The target is a DUF3558 domain-containing protein from Mycobacteriales, or possibly one domain of it, and the binder is a nanobody (VHH).

Target sequence: MMDVGGRVSVSAIAAGVMLAGSLAAPGIASADEILPTGPNGVTYIRTESGRTLCGIEGDAVNCTVQFVNPPVASSGDIANSVTLNQNGSLTYLAADLGVIDPPHTVRYDQTYIANGWAVEAFEDGTRFTNNRTNEGFWVSVTDVNALGQM

Starting nanobody: EVQLVESGGGLVQPGGSLTLSCAASGFTFSDYQMAWYRQAPGKKRELVAGISSYGYTLYMDSVKGRFTISRDNAKNSVYLQMNSLRAEDTAVYYCATSKSWFALYSEDGLDLWGQGTLVTVSS

Structure prediction before any mutation:
């Protein structure tokens, strides 16, 4: 018998109970994994391809991206990173990000929670949603888009 | 009274050096991230360098290797040592702060700004 209350976790679908004799695996959709915050208050992640590396705080996310067609930052330099602000704005930078703790690798088709952001990794990009403001963003090596409130 | 006060601006020849200071008051300085921004005539204000409450630093590519940001939490102060100055470094320099490290990366993420100090690099 299927588990009738199949609910997602805090940020995603999940809940489940397994009973011996009918469906042995928990019918639980996986809970969103909450990532730990490092010593500077930042959670660092990388995508499975390694081409996107992000630091995540409550107010903003900064991603270093191996852009296919790098945008031009407001400085006029070729950008290597983008900042996703909780207010829905994007800022491109050509900057040295400094010291980074070893990042957590986010797996495709999973949702993570880090510093109040939901992070959803896919083969063709990563979606970030600020859980307080509901502003969403798409980040990939080909494009970065503010998606508006989700 | 919550404020940031910059000092140390002035006229300097190309290749010269200058140290900017920013004194903070009215908040728990050691908990805040600090940044230097600059605005050249006719341009938008841009990030120059940042320093976290833990001492981690960030530099724009245009100044890396020439500028050094530092802080002294005992004096509630942040500094910008500027070496090998060029004409394009001419700008009003602003001290700014945020609770968030990556919010420093965007002018909109900053909680408090100083009034600025002028640096002119000219022969």
């Amino acid at each position: 018998m299927m588990d009738v209350g199949g609910r997602v976790s805090v940020s995603a679908i999940a809940a489940g109970v397994m009973l011996a004799g009918s469906l042995a695996a928990p019918g639980i959709a996986s809970a969103d994994e909450i990532l730990p915050t490092g010593p500077n208050g930042v959670t660092y992640i990388r995508t499975e391809s390694g081409r996107t590396l992000c630091g995540i705080e409550g107010d903003a996310v900064n991603c270093t991206v191996q852009f296919v067609n790098p945008p031009v930052a407001s400085s006029g330099d070729i950008a290597n990173s983008v900042t996703l602000n909780q207010n829905g704005s994007l800022t491109y930078l050509a900057a040295d990000l400094g010291v980074i703790d070893p990042p957590h690798t986010v797996r495709y088709d999973q949702t993570y929670i880090a510093n109040g952001w939901a992070v959803e990794a896919f083969e063709d990009g990563t979606r970030f949603t600020n859980n307080r403001t509901n502003e969403g963003f798409w980040v990939s090596v080909t494009d970065v888009n503010a998606l508006g409130q989700m | 009274e919550v404020q940031l006060v910059e000092s140390g601006g002035g006229l300097v020849q190309p290749g010269g050096s200058l140290t900017l200071s920013c004194a903070a008051s009215g908040f728990t300085f050691s908990d805040y991230q600090m940044a230097w921004y600059r605005q050249a005539p006719g341009k938008k204000r841009e990030l120059v360098a940042g320093i976290s409450s833990y001492g981690y630093t960030l530099y724009m590519d245009s100044v890396k290797g020439r500028f050094t940001i530092s802080r002294d939490n005992a004096k509630n102060s942040v500094y910008l040592q500027m070496n090998s100055l060029r004409a394009e470094d001419t700008a009003v320099y602003y001290c700014a702060t945020s609770k968030s490290w990556f919010a420093l990366y965007s002018e909109d993420g900053l909680d408090l700004w100083g009034q600025g100090t002028l640096v002119t690099v000219s022969s």

The site on the target spans several strands and their neighbouring loops. It offers nonpolar surface around Val42, Gly55 and Ala60, and again around Leu93 and Leu97. It also carries the acidic Glu57, Asp59, Asp96 and Asp101, and a loop containing Pro39 and Asn40. Residues are numbered sequentially along each chain, without an antibody numbering scheme. Every structure here, and every gain, loss or lack of change in binding, is computed rather than measured.

Q: In the binder's CDR3, Ser98 has no steady contact, Ser100 hydrogen-bonds to target Glu57 and rests against Asp59, and the Trp101 backbone bonds to Glu57. Is Ser98Gly/Ser100Gly/Trp101Phe predicted to make a weaker binder?

A: Yes, much weaker in the prediction, so the starting design stays. The mutant cannot be placed reliably on the target. Two new glycines may loosen the loop, and one also removes a bonding hydroxyl.

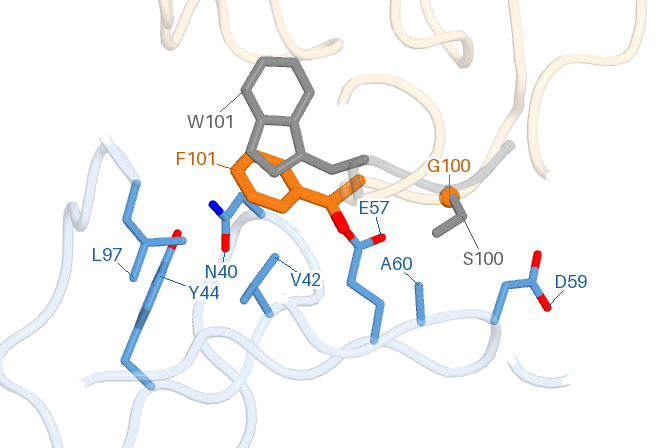
Trp101Phe and Ser100Gly near target Glu57 and Asp59, with old side chains gray, new ones orange and target residues blue. Here and below, any dashes link polar atoms that lie close in one sampled model; the text follows the consensus of the predictions, so the two can differ.

Q: Binder Tyr56 lies against target Asn40, and binder Ser100 bonds to target Glu57. Binder Phe102 sits among target Val42, Gly55, Glu57, Ala60 and Asn62, with a backbone bond to Glu57. What consequence does Tyr56Met/Ser100Gly/Phe102Val have for binding?

A: Predicted binding becomes far weaker than at the start, and no dependable pose emerges. Valine is probably too short to cover the surface under the phenyl ring, though the other edits may contribute.

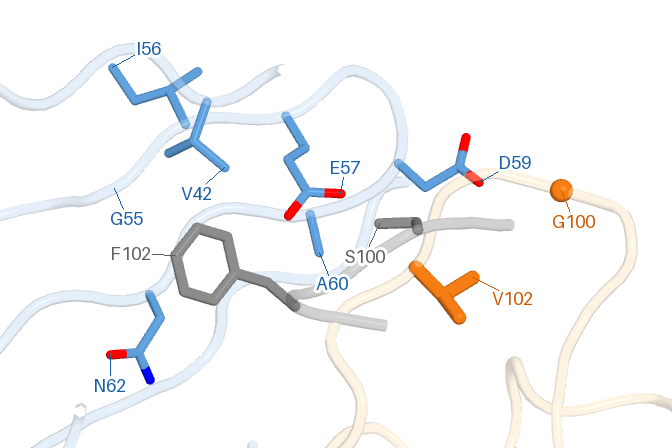
Phe102Val and Ser100Gly, overlaid on the earlier design's pose, beside target Val42, Gly55 and Glu57.

Q: Binder Tyr54 leans on target Pro39 and Asn40 and bonds to the Pro39 backbone, while binder Ser100 and Trp101 bond to target Glu57. What does Tyr54Asp/Ser100Gly/Trp101Phe do to binding?

A: It weakens predicted binding and leaves the new contacts uncertain. Aspartate gives up the ring's packing surface and brings negative charge to an acidic site, which may be part of the cost.

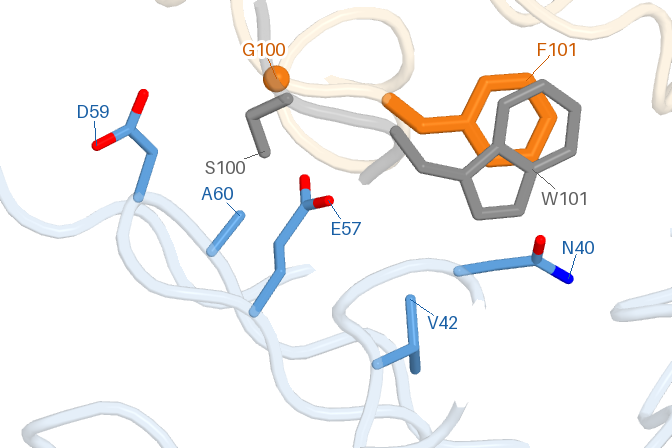
Ser100Gly and Trp101Phe near target Asn40, Glu57 and Asp59.

Q: Binder Tyr56 touches target Asn40, binder Tyr59 pairs backbone to backbone with target Asp96, and binder Asp108 grazes target Asn87 and Ser89. Is Tyr56Phe/Tyr59His/Asp108Asn expected to weaken binding?

A: Yes, computed binding is weaker than at the start. The edits are chemically modest, and without a trustworthy pose the contacts do not explain the loss.

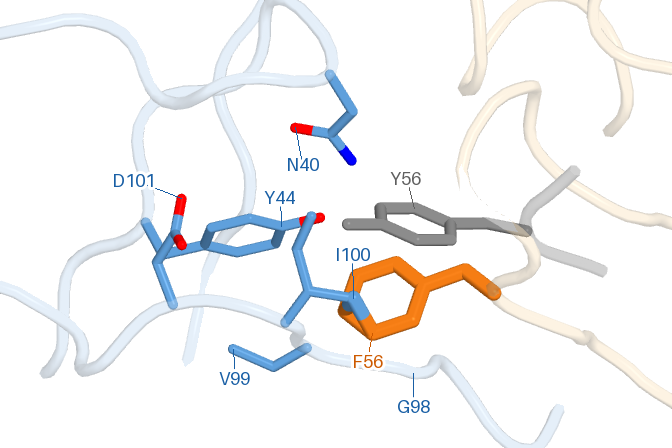
Tyr56Phe near target Asn40, Ile100 and Asp101.

Q: Binder Ser52 brushes target Asn40, and binder Leu58 brushes target Ala95 and Asp96. Binder Tyr105 lies across target Asn62, Thr83, Leu93 and Leu97. What follows for binding from Ser52Asn/Leu58His/Tyr105Asn?

A: Predicted binding falls sharply, and the mutant's placement is unclear. A small polar asparagine is probably a poor substitute for a ring against the target's leucines.

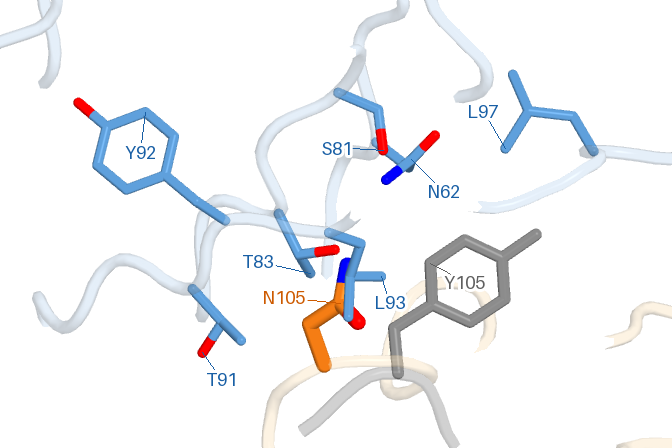
Tyr105Asn, superimposed on the earlier design's pose, by target Thr83, Leu93 and Leu97.

Q: Binder Phe29 has no lasting contact, Ser52 just reaches target Asn40, and binder Tyr105 covers the target's leucine patch. What does Phe29Ile/Ser52Thr/Tyr105Ser do to binding?

A: It weakens modelled binding, with no reliable pose. This again suggests that position 105 needs a large side chain, although changing Phe29 could also disturb the binder's CDR1.

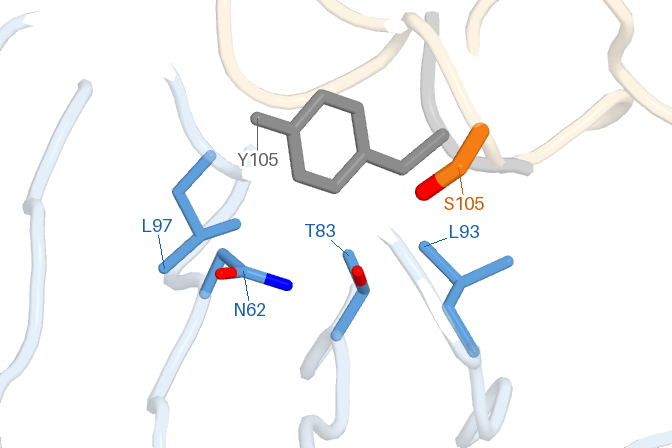
Tyr105Ser, placed on the earlier design's pose, with target Asn62, Thr83, Leu93 and Leu97.

Q: Binder Phe102 and Tyr105 cover the two nonpolar patches, and Ser106 lightly touches target Asn85 and Thr91. Does Phe102Leu/Tyr105His/Ser106Asp make a weaker binder in the prediction?

A: Yes, it is predicted to be weaker than the start. Its contacts are unresolved, but leucine lacks a flat face, histidine is smaller and more polar than tyrosine, and aspartate may be repelled by the acidic site.

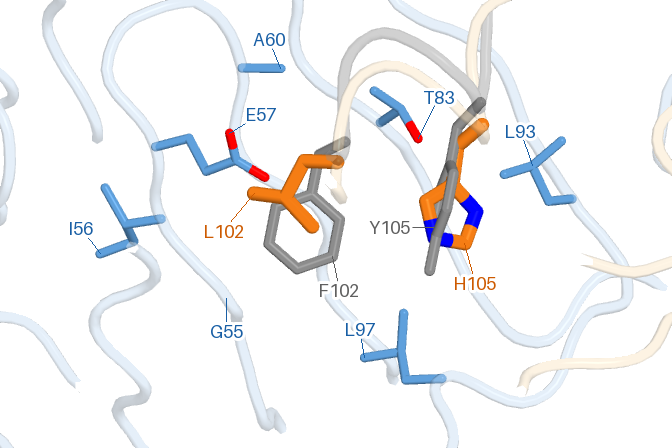
Phe102Leu and Tyr105His near target Gly55, Glu57, Leu93 and Leu97.

Q: Binder Gln33 makes no steady contact, whereas Ser100 and the Trp101 backbone bond to target Glu57. What consequence does Gln33Met/Ser100Gly/Trp101Phe have?

A: Computed binding becomes far weaker, without a settled pose. Every mutant containing Ser100Gly has lost ground, perhaps through added loop flexibility, but that edit never appears alone.

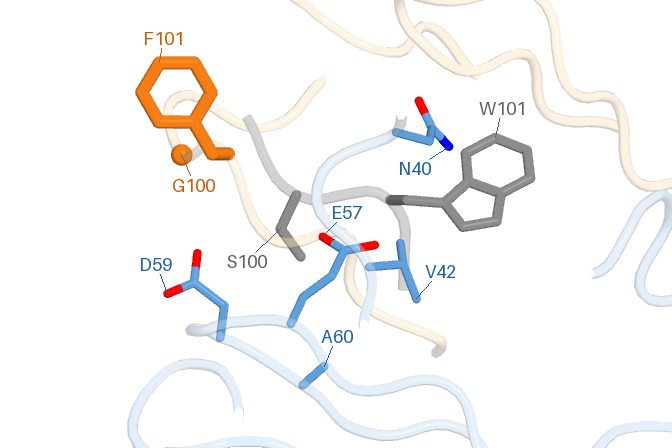
Trp101Phe and Ser100Gly, overlaid on the earlier design's pose, near target Glu57 and Asp59.

Q: Binder Ser52 skims target Asn40, binder Tyr56 rests on that same residue, and binder Phe102 covers the surface around target Gly55. What does Ser52Arg/Tyr56Arg/Phe102Tyr do to binding?

A: It greatly weakens predicted binding, so the start remains the best design so far. No pose is dependable. The arginines may crowd the target's Asn40 loop, or the added hydroxyl at binder position 102 may lack room.

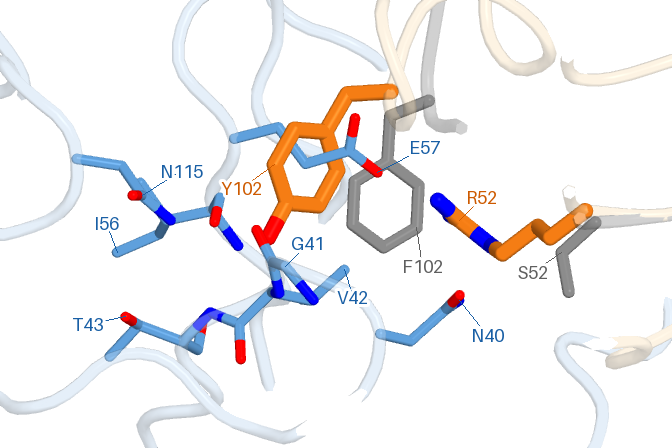
Phe102Tyr and Ser52Arg, set on the earlier design's pose, near target Asn40, Val42 and Glu57.

Q: Binder Ser30 has no steady contact, and Tyr54 touches target Pro39 and Asn40. Binder Tyr105 meets target Asn62, Thr83, Leu93 and Leu97. Is Ser30Glu/Tyr54Arg/Tyr105Phe predicted to make a weaker binder?

A: No, the prediction is a stronger one, and all three edits are carried forward. Arg54 keeps the bond to the target's Pro39 backbone and adds one to Asn40. Binder Phe105 stays on target Thr83, Leu93 and Leu97, while binder Glu30 finds no steady partner. Elsewhere, binder Tyr59 loses its backbone bond, and binder Asp61 and Lys64 lose their packing against target Ala94 and Asp96, respectively. Arginine plausibly suits an acidic site and phenylalanine a leucine patch, but their contributions cannot be separated.

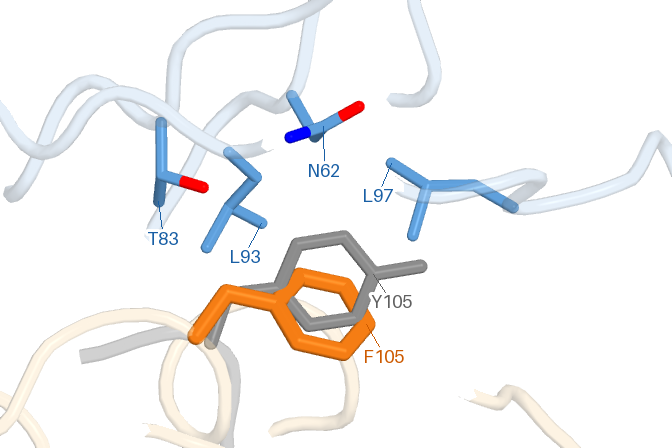
Tyr105Phe beside target Asn62, Thr83, Leu93 and Leu97.

Q: Binder Tyr56 now rests on target Ile100, binder Phe102 also reaches target Tyr44, and binder Phe105 covers the leucines. What consequence does Tyr56Arg/Phe102Tyr/Phe105Tyr have for binding?

A: Predicted binding drops far below that of the best design so far, and the pose is uncertain. Tyrosine at 105 is compatible with the starting interface, so suspicion falls more on Tyr56Arg and Phe102Tyr, which have now shared two large losses.

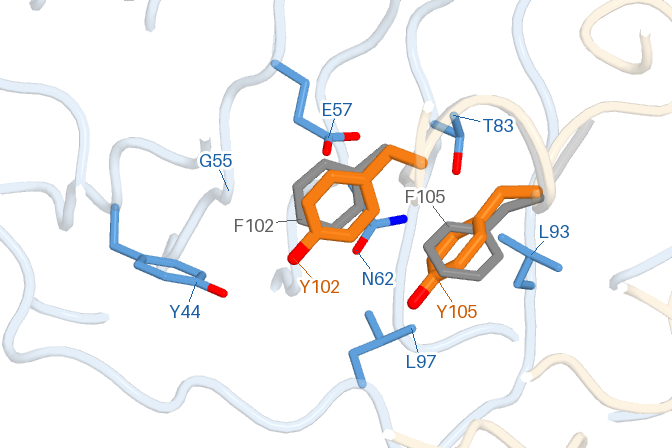
Phe102Tyr and Phe105Tyr near target Tyr44, Glu57, Leu93 and Leu97.

Q: Binder Tyr59 now only grazes target Ala95, the binder's Trp101 backbone bonds to target Glu57, and binder Ala103 brushes target Ala60 and Asn85. What does Tyr59Leu/Trp101Phe/Ala103Asn do to binding?

A: It greatly strengthens predicted binding, and all three edits are kept. Asn103 hydrogen-bonds to target Asp59 and Gln86, binder Leu59 regains the backbone pairing with target Asp96, and binder Phe101 keeps the backbone bond to target Glu57. Binder Ser52 and Tyr56 gain bonds to target Asn40 and Asp101, respectively, and binder Arg54 shifts its packing from target Asn40 to Pro39. Binder Ser100 and Phe102 draw back from target Asp59 and Tyr44.

The new amide, reaching polar partners that alanine's methyl cannot bond to, is a plausible contributor, though no edit is isolated. Trp101Phe also appears in three losing mutants, always with Ser100Gly, so a losing combination can contain an acceptable edit.

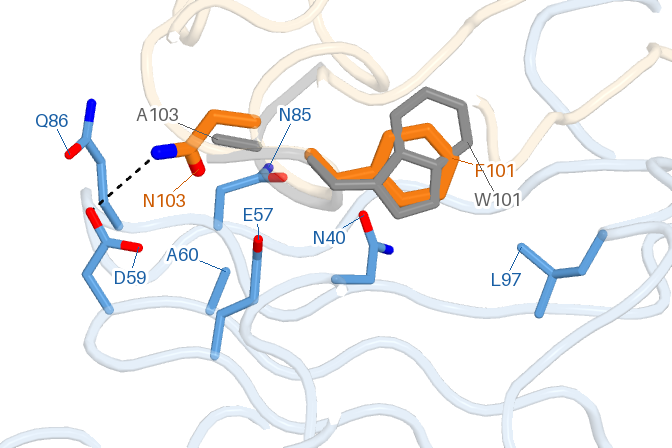
Ala103Asn and Trp101Phe near target Glu57, Asp59 and Gln86.

Q: Binder Ser52 bonds to target Asn40, binder Leu59 pairs with target Asp96, and binder Asp108 skims target Asn87. Is Ser52Lys/Leu59Asn/Asp108Asn expected to weaken binding?

A: Yes, predicted binding is far weaker, and the edits are dropped. Lys52 forms a salt bridge with target Glu57 and both touches Asn40 and bonds to its backbone. However, binder Asn59 and Asn108 have no steady contact, and binder Arg54 and Tyr56 lose their hold on target Pro39 and Asp101, respectively. The salt bridge apparently cannot repay the disruption along CDR2.

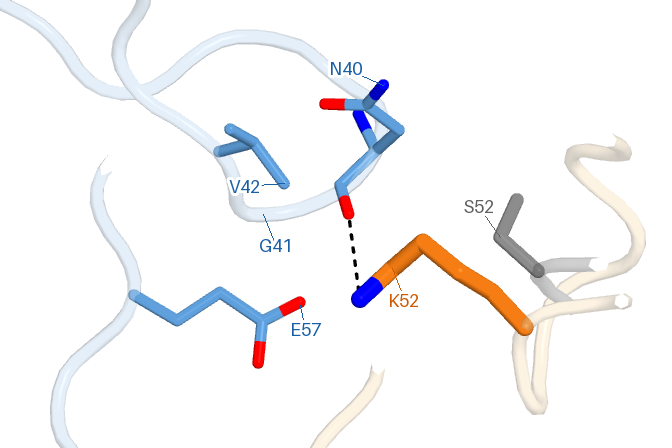
Ser52Lys beside target Asn40, Gly41, Val42 and Glu57.

Q: Binder Ser52 bonds to target Asn40, binder Leu58 lies on target Ala95 and Leu97, and binder Ser100 only brushes target Glu57 and Asp59. What follows for binding from Ser52Asp/Leu58Ile/Ser100Lys?

A: Modelled binding becomes weaker, so the best design so far stands. Asp52 has no steady contact, and Lys100 hardly engages the nearby acids. Ile58 keeps only target Leu97, while binder Met60 picks up target Ala95. Binder Arg54 stops packing against target Pro39, and binder Tyr56 loses its packing with target Asn40 and its bond to Asp101. A small neutral residue at 52 may help seat its CDR2 neighbours.

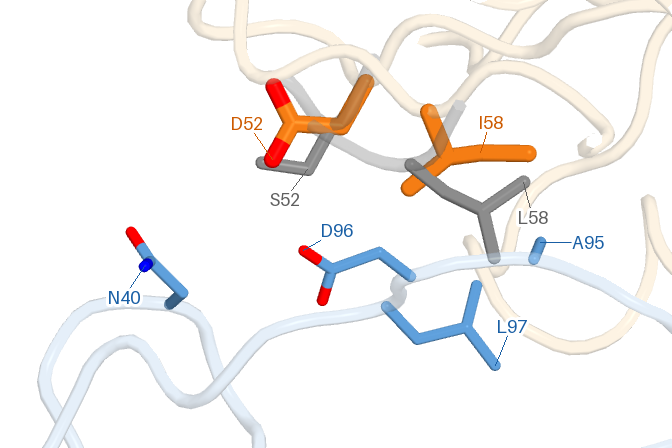
Leu58Ile and Ser52Asp near target Asn40, Ala95 and Leu97.

Q: Binder Tyr56 contacts target Asn40, Ile100 and Asp101, hydrogen-bonding to the last. Binder Leu59 pairs with target Asp96, and binder Asn103 bonds to target Asp59 and Gln86. What does Tyr56Phe/Leu59Tyr/Asn103Ala do to binding?

A: It greatly weakens predicted binding and is not kept. Phe56 touches only target Asn40, binder Ala103 merely grazes target Glu57, and binder Tyr59 preserves the backbone pairing. Binder Ser52, Leu58 and Met60 lose contacts with target Asn40, Ala95 and Leu93, respectively, although binder Arg54 regains packing with target Asn40 and binder Ser100 bonds to target Glu57 again. The missing side-chain hydrogen bonds at 56 and 103 are the likeliest cause.

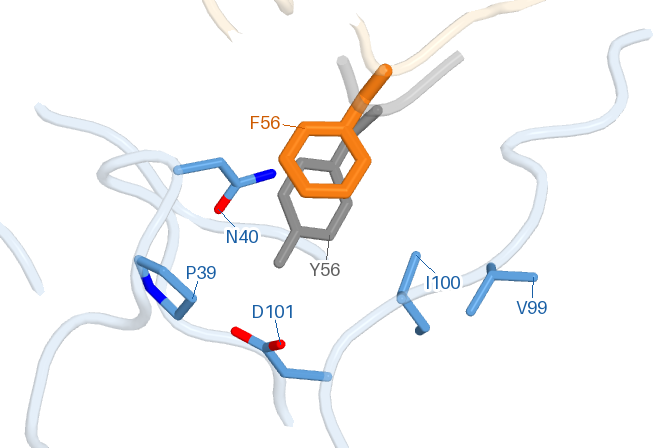
Tyr56Phe beside target Asn40, Ile100 and Asp101.

The best design overall is Ser30Glu/Tyr54Arg/Tyr59Leu/Trp101Phe/Ala103Asn/Tyr105Phe. It is predicted to bind far better than the start, with a confidently modelled interface.

Final nanobody: EVQLVESGGGLVQPGGSLTLSCAASGFTFEDYQMAWYRQAPGKKRELVAGISSRGYTLLMDSVKGRFTISRDNAKNSVYLQMNSLRAEDTAVYYCATSKSFFNLFSEDGLDLWGQGTLVTVSS

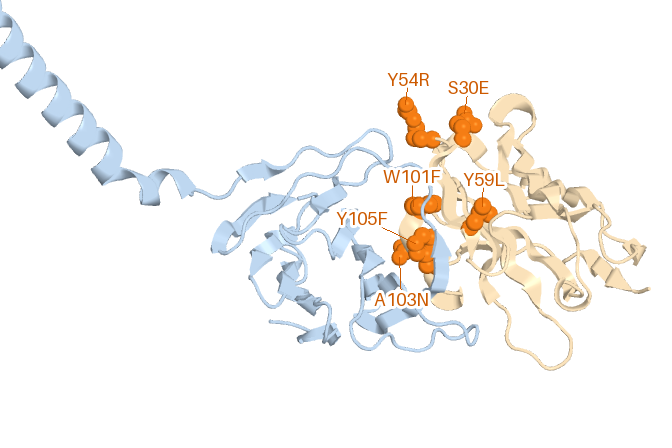
The final complex, with the target pale blue, the binder pale orange and side chains that differ from the start as orange spheres.

The predictions favor a CDR3 with two phenylalanines: one at 102 over target Val42, Gly55 and Ala60, and one at 105 against target Asn62 and Leu93. Alongside these, they favor an asparagine at 103 bonding to target Asp59 and Gln86, and a backbone at 101 and 102 that bonds to target Glu57.

In CDR2 they favor a small serine at 52 for target Asn40, arginine at 54 beside target Pro39, a tyrosine at 56 for target Asp101, and leucine at 58 on target Ala95 and Leu97. Binder Leu59 and framework Asp61 pair through their backbones with target Asp96 and Ala94, supported by framework Met60 on target Leu93 and a salt bridge from framework Lys64 to target Asp96.

The predictions disfavor combinations that shrink the rings at 102 or 105 or make them more polar, put glycine at 100, replace Ser52 or Tyr56, or gain a charge pair while losing existing contacts. Because every mutant carries several edits, each single-position preference remains an inference.